Substitutions in a nanobody against a plasmid stabilization protein

The target was a plasmid stabilization system protein from an unclassified Parcubacteria group organism, or possibly one domain of it.

Target sequence: MAKWTIILSPLAIGHFNDLQPKQRQIIAHAIDRMHDNPFIGDVKALQGKEWKGRYRKRVGRFRIIFIPYQKILHIKISAIVMRSEQTYW

The site combined helical residues, including Ile13, Phe16, Asn17, Ala28, Ile31, Asp32 and Ile72, with strand residues such as Ile6, Ile7, Leu8, Tyr69 and His74. The binder was a 119-residue nanobody, and each chain is numbered sequentially, without an antibody numbering scheme.

Starting nanobody: EVQLLESGGGLVQPGGSLRLSCAASGRKIRDFNMAWFRQAPGKERELVSEITIIGRITYADSVKGRFTISRDNSKNTLYLQMNSLKPEDTAVYYCNARQNLLGGAEHYWGQGTLVTVSS

Here is the predicted structure of the unmutated complex.
Amino acid sequence: MAKWTIILSPLAIGHFNDLQPKQRQIIAHAIDRMHDNPFIGDVKALQGKEWKGRYRKRVGRFRIIFIPYQKILHIKISAIVMRSEQTYW
Amino acid sequence: EVQLLESGGGLVQPGGSLRLSCAASGRKIRDFNMAWFRQAPGKERELVSEITIIGRITYADSVKGRFTISRDNSKNTLYLQMNSLKPEDTAVYYCNARQNLLGGAEHYWGQGTLVTVSS
């Protein structure tokens, strides 16, 4: 089975480390499962020209914003933000 | 660039314990997948344990249940608790920081610390 390599952006690392411990565990589990398949679960392609190729994965109150690079099987996680908050890039 | 300095190695009897430390400077270890590797004389360097940025921990089968990896981001230090040591654990232990990049990875290595389990 193909495995995806996961890269967290500096912003996403900050977001992850700012999570409360219980939420951090939940988000870590969700990210870990992305190694096998990033598109399982509540995943939706983001709309708009500036978001082309970007997806969001909903995990409880949070969204994981990511970019899959299928040719090299890499996933860049660009942000981990609460739902209904503006994405801050 | 991150600089890594291992300590805590030494001579120990079979069944004994040691705790290795890897002090990092230059950059924060929370930004890396951190790992311990070891290399015995005449053998290839092998992964012992890894703790990723998100906290996922893996162990080589040969050390599961005996070794525990941990990190303290506030002290910028990685640890390896080694219990129930065996002569086969004798090796130079290396701290490693890995940064995944698109299309590859960068590795930073410490100088190593020698662990000798003597019988």

In the nanobody's CDR2 loop, Ile53 and Ile54 lay against the target's helices, and Arg56 formed a salt bridge with target Asp32. In CDR3, Leu102 rested on a largely nonpolar patch, while Asn100 and the Gly103 backbone hydrogen-bonded to the target's Ile6 backbone and His74, respectively.

Every structure and binding effect described here was computed, and none was measured. Each mutant was made from the best design so far and compared with it. Substitutions always refer to the nanobody.

1. Arg56Lys/Leu102Arg was predicted to bind far more weakly than the starting design, and no reliable complex emerged. Lysine kept the charge that had paired with target Asp32 but lacked arginine's broad hydrogen-bonding group. Arginine at 102 brought a charge to where leucine had touched target Ile7, Tyr69, Ile72 and His74. Either could have been responsible.

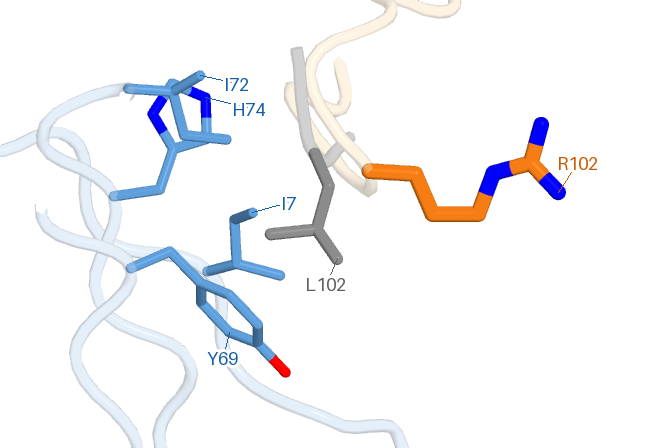
Leu102Arg overlaid on the earlier pose near target Ile7, Tyr69, Ile72 and His74, with the old side chain gray, the new one orange and target residues blue. Dashes in these pictures mark polar contacts in a single prediction; the text counts only contacts that most of the models share.

2. Ile54Met/Gly104Asn was strongly disfavored by the calculation, which found no convincing pose. Ile54 had nestled against target Phe16, Ala28, Ile31 and Asp32, and methionine was a more flexible replacement. Gly104 in CDR3 had only grazed target His74, but a side chain there may have restricted the loop's shape.

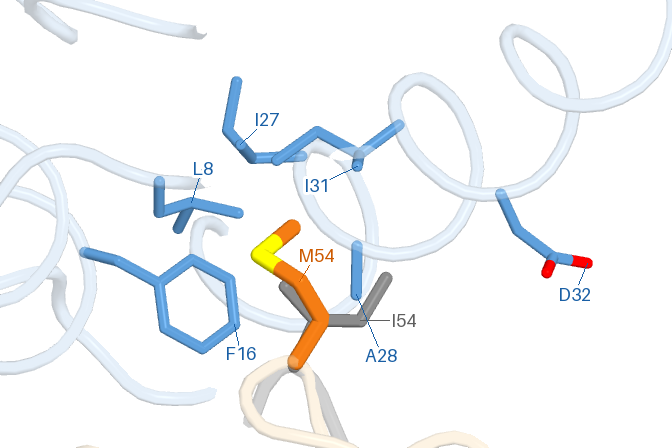
Ile54Met overlaid on the earlier pose near target Phe16, Ala28, Ile31 and Asp32.

3. Ile54Val/Leu102Asp underperformed badly in silico and could not be placed with confidence. Valine shortened one hydrophobic contact, while aspartate put a negative charge at another. Burying a carboxylate beside nonpolar residues such as target Ile7 and Ile72 is generally costly.

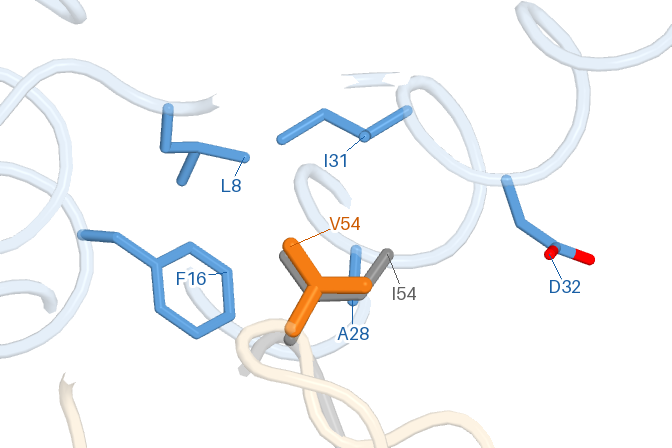
Ile54Val overlaid on the earlier pose near target Phe16, Ala28 and Ile31.

4. Ile54Val/Gln99Glu was level with the starting design by the score and was not kept. Val54 still touched target Phe16 and Ala28 but no longer reached Ile31 or Asp32, and nanobody Ile53 lost target Ile13. CDR3 position 99 made no lasting contact with either side chain. The tolerance of valine here suggested that Leu102Asp had been the main problem in mutant 3.

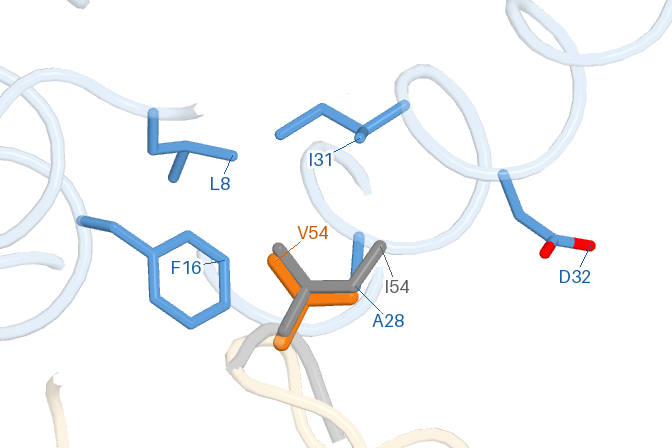
Ile54Val beside target Phe16, Ala28, Ile31 and Asp32.

5. Ile54Trp/Leu101Glu was predicted to bind more tightly and became the best design so far. Tryptophan retained target Phe16, Ala28 and Ile31, gave up Asp32, and reached Ile6 and Leu8 on the strand. Glu101 in CDR3 merely brushed target Ile7 and His74, as leucine had. Fuller coverage of the hydrophobic patch by the large indole ring was a plausible explanation, although neither substitution was tested alone.

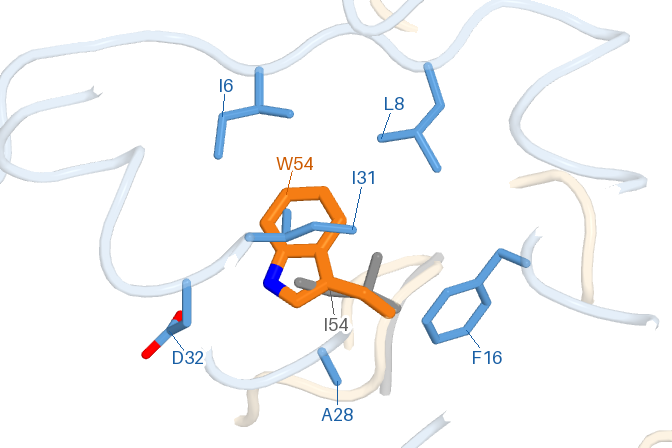
Ile54Trp among target Ile6, Leu8, Phe16, Ala28 and Ile31.

6. Arg30Gln/Glu101Asp was predicted to weaken binding greatly, leaving no dependable pose. Arg30 in CDR1 had leaned on target Asn17, and glutamine shortened it and removed its charge. Aspartate shortened a side chain that had hardly met the target. These modest contacts did not explain so large a drop.

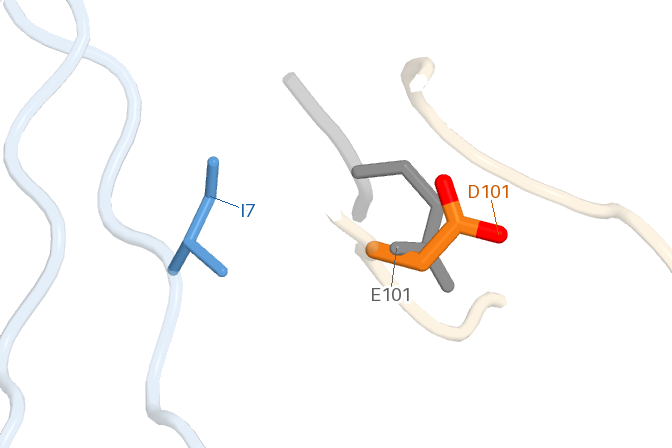
Glu101Asp overlaid on the earlier pose near target Ile7.

7. Ile29Val/Asp31Asn left predicted binding essentially unchanged and was not carried forward. In CDR1, position 29 had no persistent target contact before or after. Asn31 skimmed target Ile13 and Asn17 just as aspartate had, suggesting that the negative charge was dispensable.

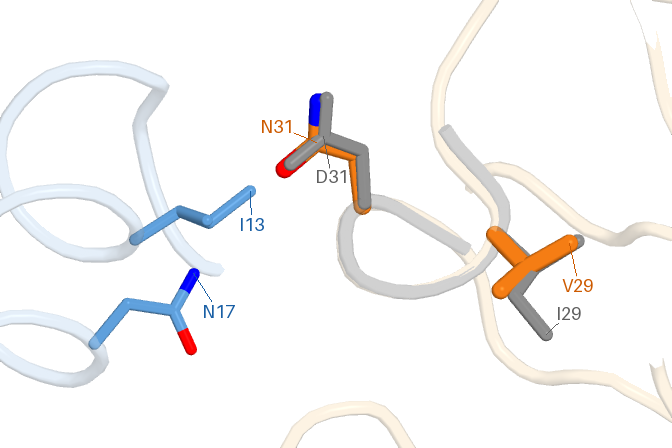
Asp31Asn and Ile29Val with target Ile13 and Asn17.

8. Ile53Leu/Gly104Glu was inferior by the score. Leu53 kept target Ile13 and added Leu8, while nanobody Asn100 gained contact with target Ile7 and a hydrogen bond to the Leu8 backbone. However, Trp54 lost target Ala28, and Glu104 lacked glycine's faint contact with His74. The new contacts may have come at the expense of the tryptophan's fit.

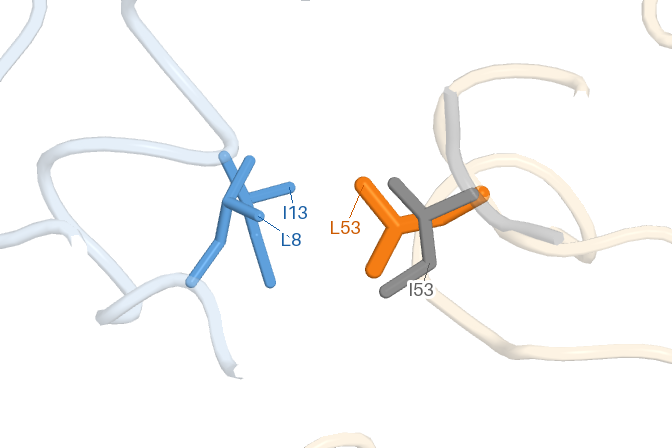
Ile53Leu beside target Leu8 and Ile13.

9. Trp54Gln/Arg56Asn fell far behind in silico, with no credible complex. Glutamine replaced the ring that had covered the hydrophobic patch around target Phe16 with a smaller, polar group. Neutral asparagine could not preserve the salt bridge to target Asp32. Two CDR2 interactions were thus disturbed together, and their costs could not be separated.

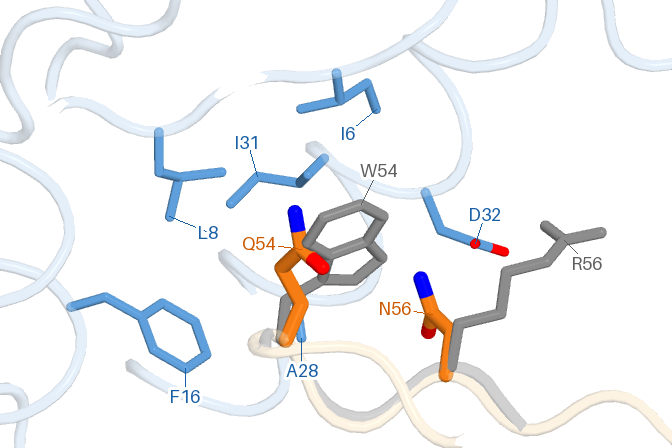
Trp54Gln and Arg56Asn overlaid on the earlier pose near target Leu8, Phe16, Ile31 and Asp32.

10. Asp31Leu alone was predicted to bind much more weakly, and its placement was uncertain. Aspartate had only lightly touched target Ile13 and Asn17, so lost contacts explained little. Since asparagine had been tolerated, this position may have needed a small polar group, either to face Asn17 or to support the loop.

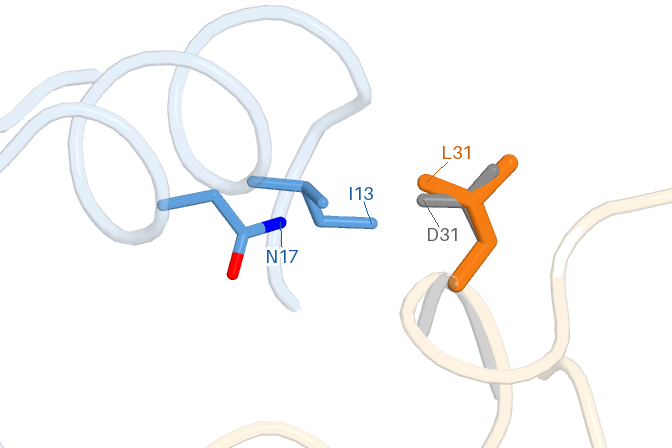
Asp31Leu overlaid on the earlier pose near target Ile13 and Asn17.

11. Glu101Ile/Gly104Gln was heavily disfavored by the calculation and yielded no trustworthy pose. Both original residues had sat at the fringe of the interface, near target His74. A branched isoleucine or the loss of glycine's flexibility might have reshaped CDR3, but the contacts offered no clear cause.

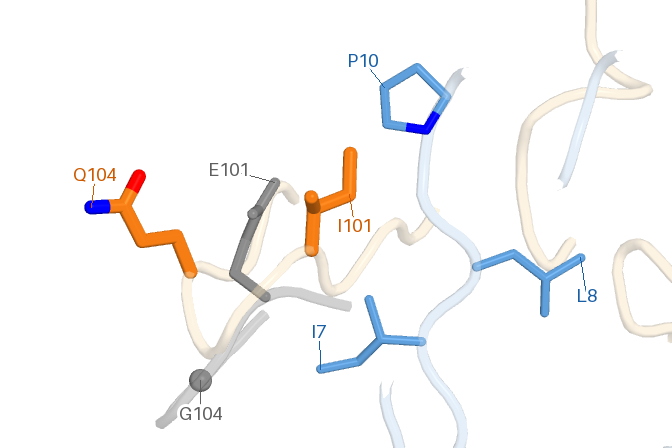
Glu101Ile and Gly104Gln overlaid on the earlier pose near target Ile7, Leu8 and Pro10.

12. Asn100Ser outperformed the best design so far in silico and took its place. Asparagine had touched target Thr5 and hydrogen-bonded to the Ile6 backbone, whereas serine lay against Ile7, which nanobody Leu102 no longer touched. Elsewhere, nanobody Asp31 settled against target Ile13 and hydrogen-bonded to Asn17, and Arg56 reached His35. The smaller side chain apparently let the whole nanobody seat differently, outweighing the lost hydrogen bond.

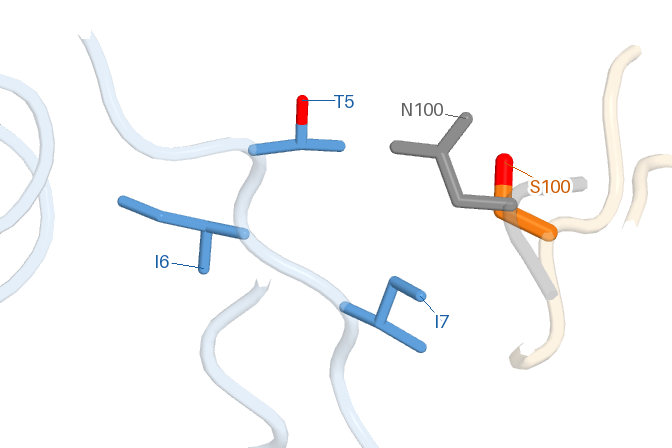
Asn100Ser beside target Thr5, Ile6 and Ile7.

13. Asp31Met/Arg56Asn was far inferior by the score, and no pose could be trusted. Methionine could not reproduce aspartate's hydrogen bond to target Asn17. Asparagine at 56 had neither the charge to pair with target Asp32 nor the length of the arginine that had reached His35.

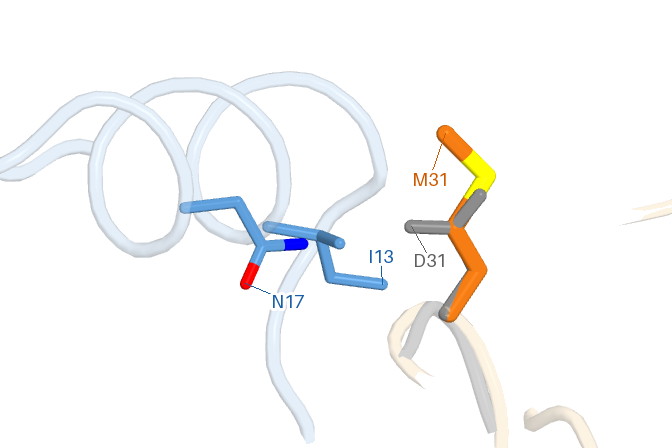
Asp31Met overlaid on the earlier pose near target Ile13 and Asn17.

14. Asp31Ala/Arg56Ser was predicted to weaken binding sharply, again without a well-defined complex. These smaller residues removed the same polar interactions with target Asn17 and Asp32. Crowding was unlikely here, so missing chemistry seemed the better explanation, though either position could have dominated.

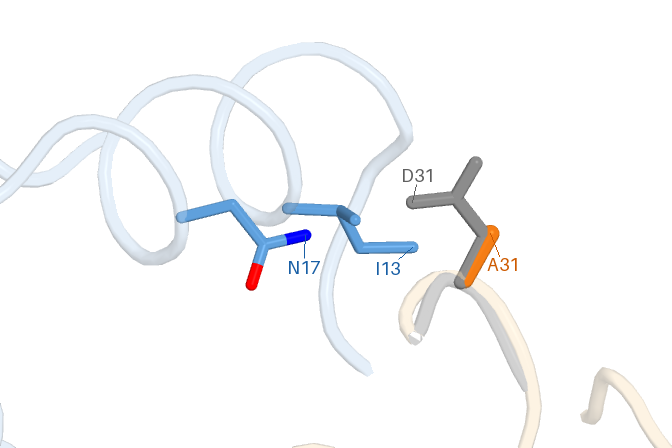
Asp31Ala overlaid on the earlier pose near target Ile13 and Asn17.

15. Arg30Asn/Asp31Asn was favored by the calculation and became the best design so far. Asn30 kept the contact with target Asn17 and added a backbone hydrogen bond to it. Asn31 stayed against target Ile13 but lost its own bond to Asn17. The hydrogen bond had in effect moved along CDR1, perhaps into a better geometry, but the gain belonged to the pair.

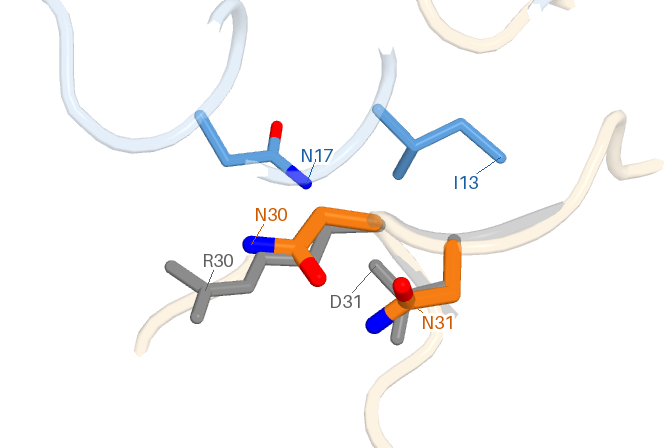
Asp31Asn and Arg30Asn beside target Ile13 and Asn17.

16. Ile53Gly/Ser100Tyr underperformed by a wide margin in silico and had no reliable binding mode. Glycine removed the side chain that had covered target Ile13. Tyrosine put a bulky ring where serine had fitted against target Ile7. A gap in CDR2, crowding in CDR3, or both could have accounted for the result.

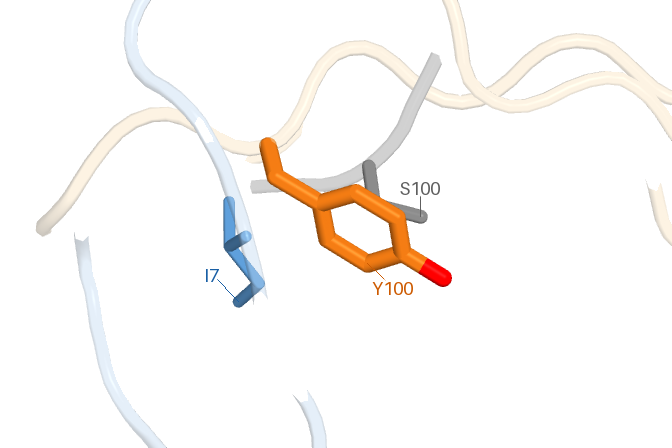
Ser100Tyr overlaid on the earlier pose near target Ile7.

17. Leu102Phe was predicted to bind more weakly. Leucine had rested on target Tyr69 and His74, but phenylalanine held no consistent contact with the target. Although it was also hydrophobic, its larger, rigid ring seemed to suit this surface less well.

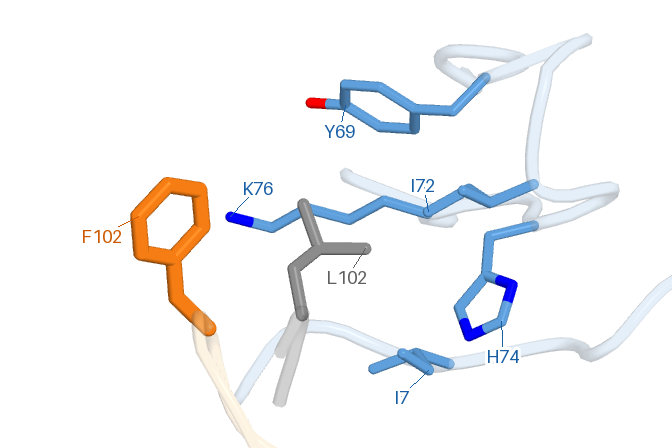
Leu102Phe near target Ile7, Tyr69, Ile72, His74 and Lys76.

18. Leu102Tyr proved far inferior by the score, and the complex could not be modelled with confidence. Tyrosine added a hydroxyl to the aromatic ring, which may have further worsened the fit where leucine had met target Tyr69 and His74.

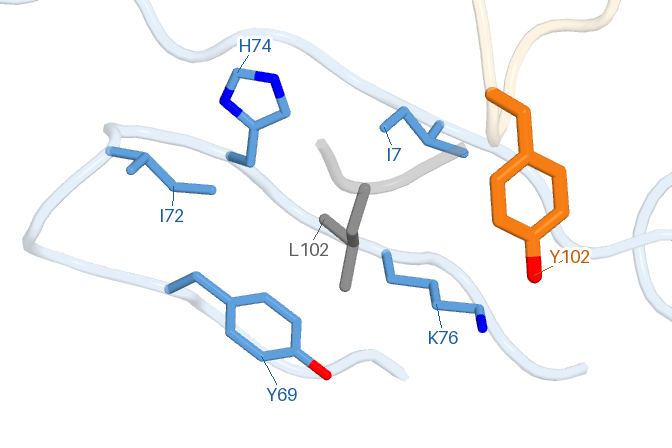
Leu102Tyr overlaid on the earlier pose near target Tyr69, Ile72 and His74.

19. Asn31Arg/Leu102Phe was predicted to weaken binding greatly. Arg31 retained target Ile13 and hydrogen-bonded to the Pro10 backbone. Phe102 this time touched target Ile7, Tyr69 and Lys76, though not His74. The drop exceeded that of Leu102Phe alone, suggesting an added cost from arginine that the new contacts did not explain.

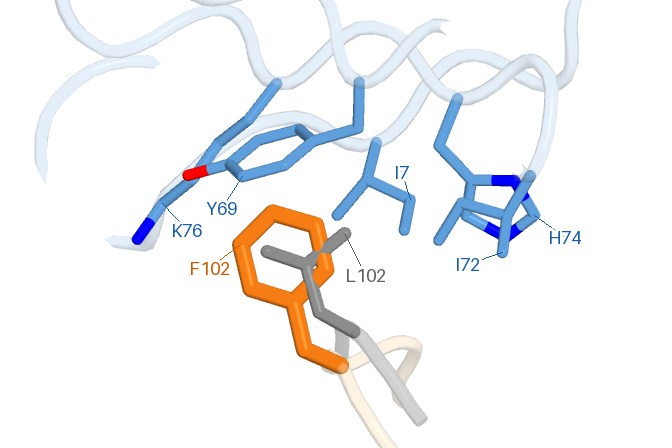
Leu102Phe among target Ile7, Tyr69, His74 and Lys76.

The best design overall was mutant 15, which carried Arg30Asn/Asp31Asn/Ile54Trp/Asn100Ser/Leu101Glu. It was predicted to bind far more tightly than the starting nanobody, and its modelled interface was of moderate confidence.

Final nanobody: EVQLLESGGGLVQPGGSLRLSCAASGRKINNFNMAWFRQAPGKERELVSEITIWGRITYADSVKGRFTISRDNSKNTLYLQMNSLKPEDTAVYYCNARQSELGGAEHYWGQGTLVTVSS

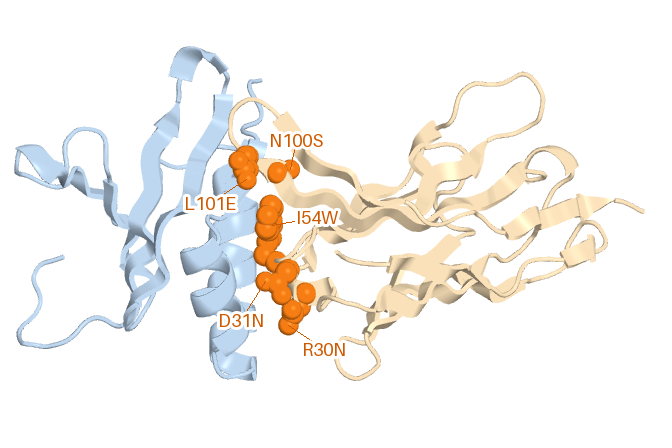
The whole final complex, with the target pale blue, the nanobody pale orange and the side chains that differ from the start as orange spheres.

Against this target, the predictions favored a large hydrophobic residue at nanobody position 54, where the final tryptophan spanned target Ile6, Leu8, Phe16, Ala28, Ile31 and Asp32. Beside it, they favored keeping Ile53 on target Ile13 and Arg56 against Asp32 and His35, although neither was changed alone. In CDR3, they preferred a small serine at 100 against target Ile7 and leucine at 102 against Tyr69 and His74. In CDR1, compact polar asparagines at 30 and 31 suited the surface at target Asn17 and Ile13.

The calculations disfavored aromatic rings at 102 and leucine at 31 as single substitutions. Paired substitutions gave less direct warnings against a charge at 102, a bulky residue at 100, other nonpolar residues or arginine at 31, and any replacement of Arg56 or Gly104. Overall, the predictions favored adding bulk at the hydrophobic patch around target Phe16 while keeping the CDR1 and CDR3 contact residues modest in size.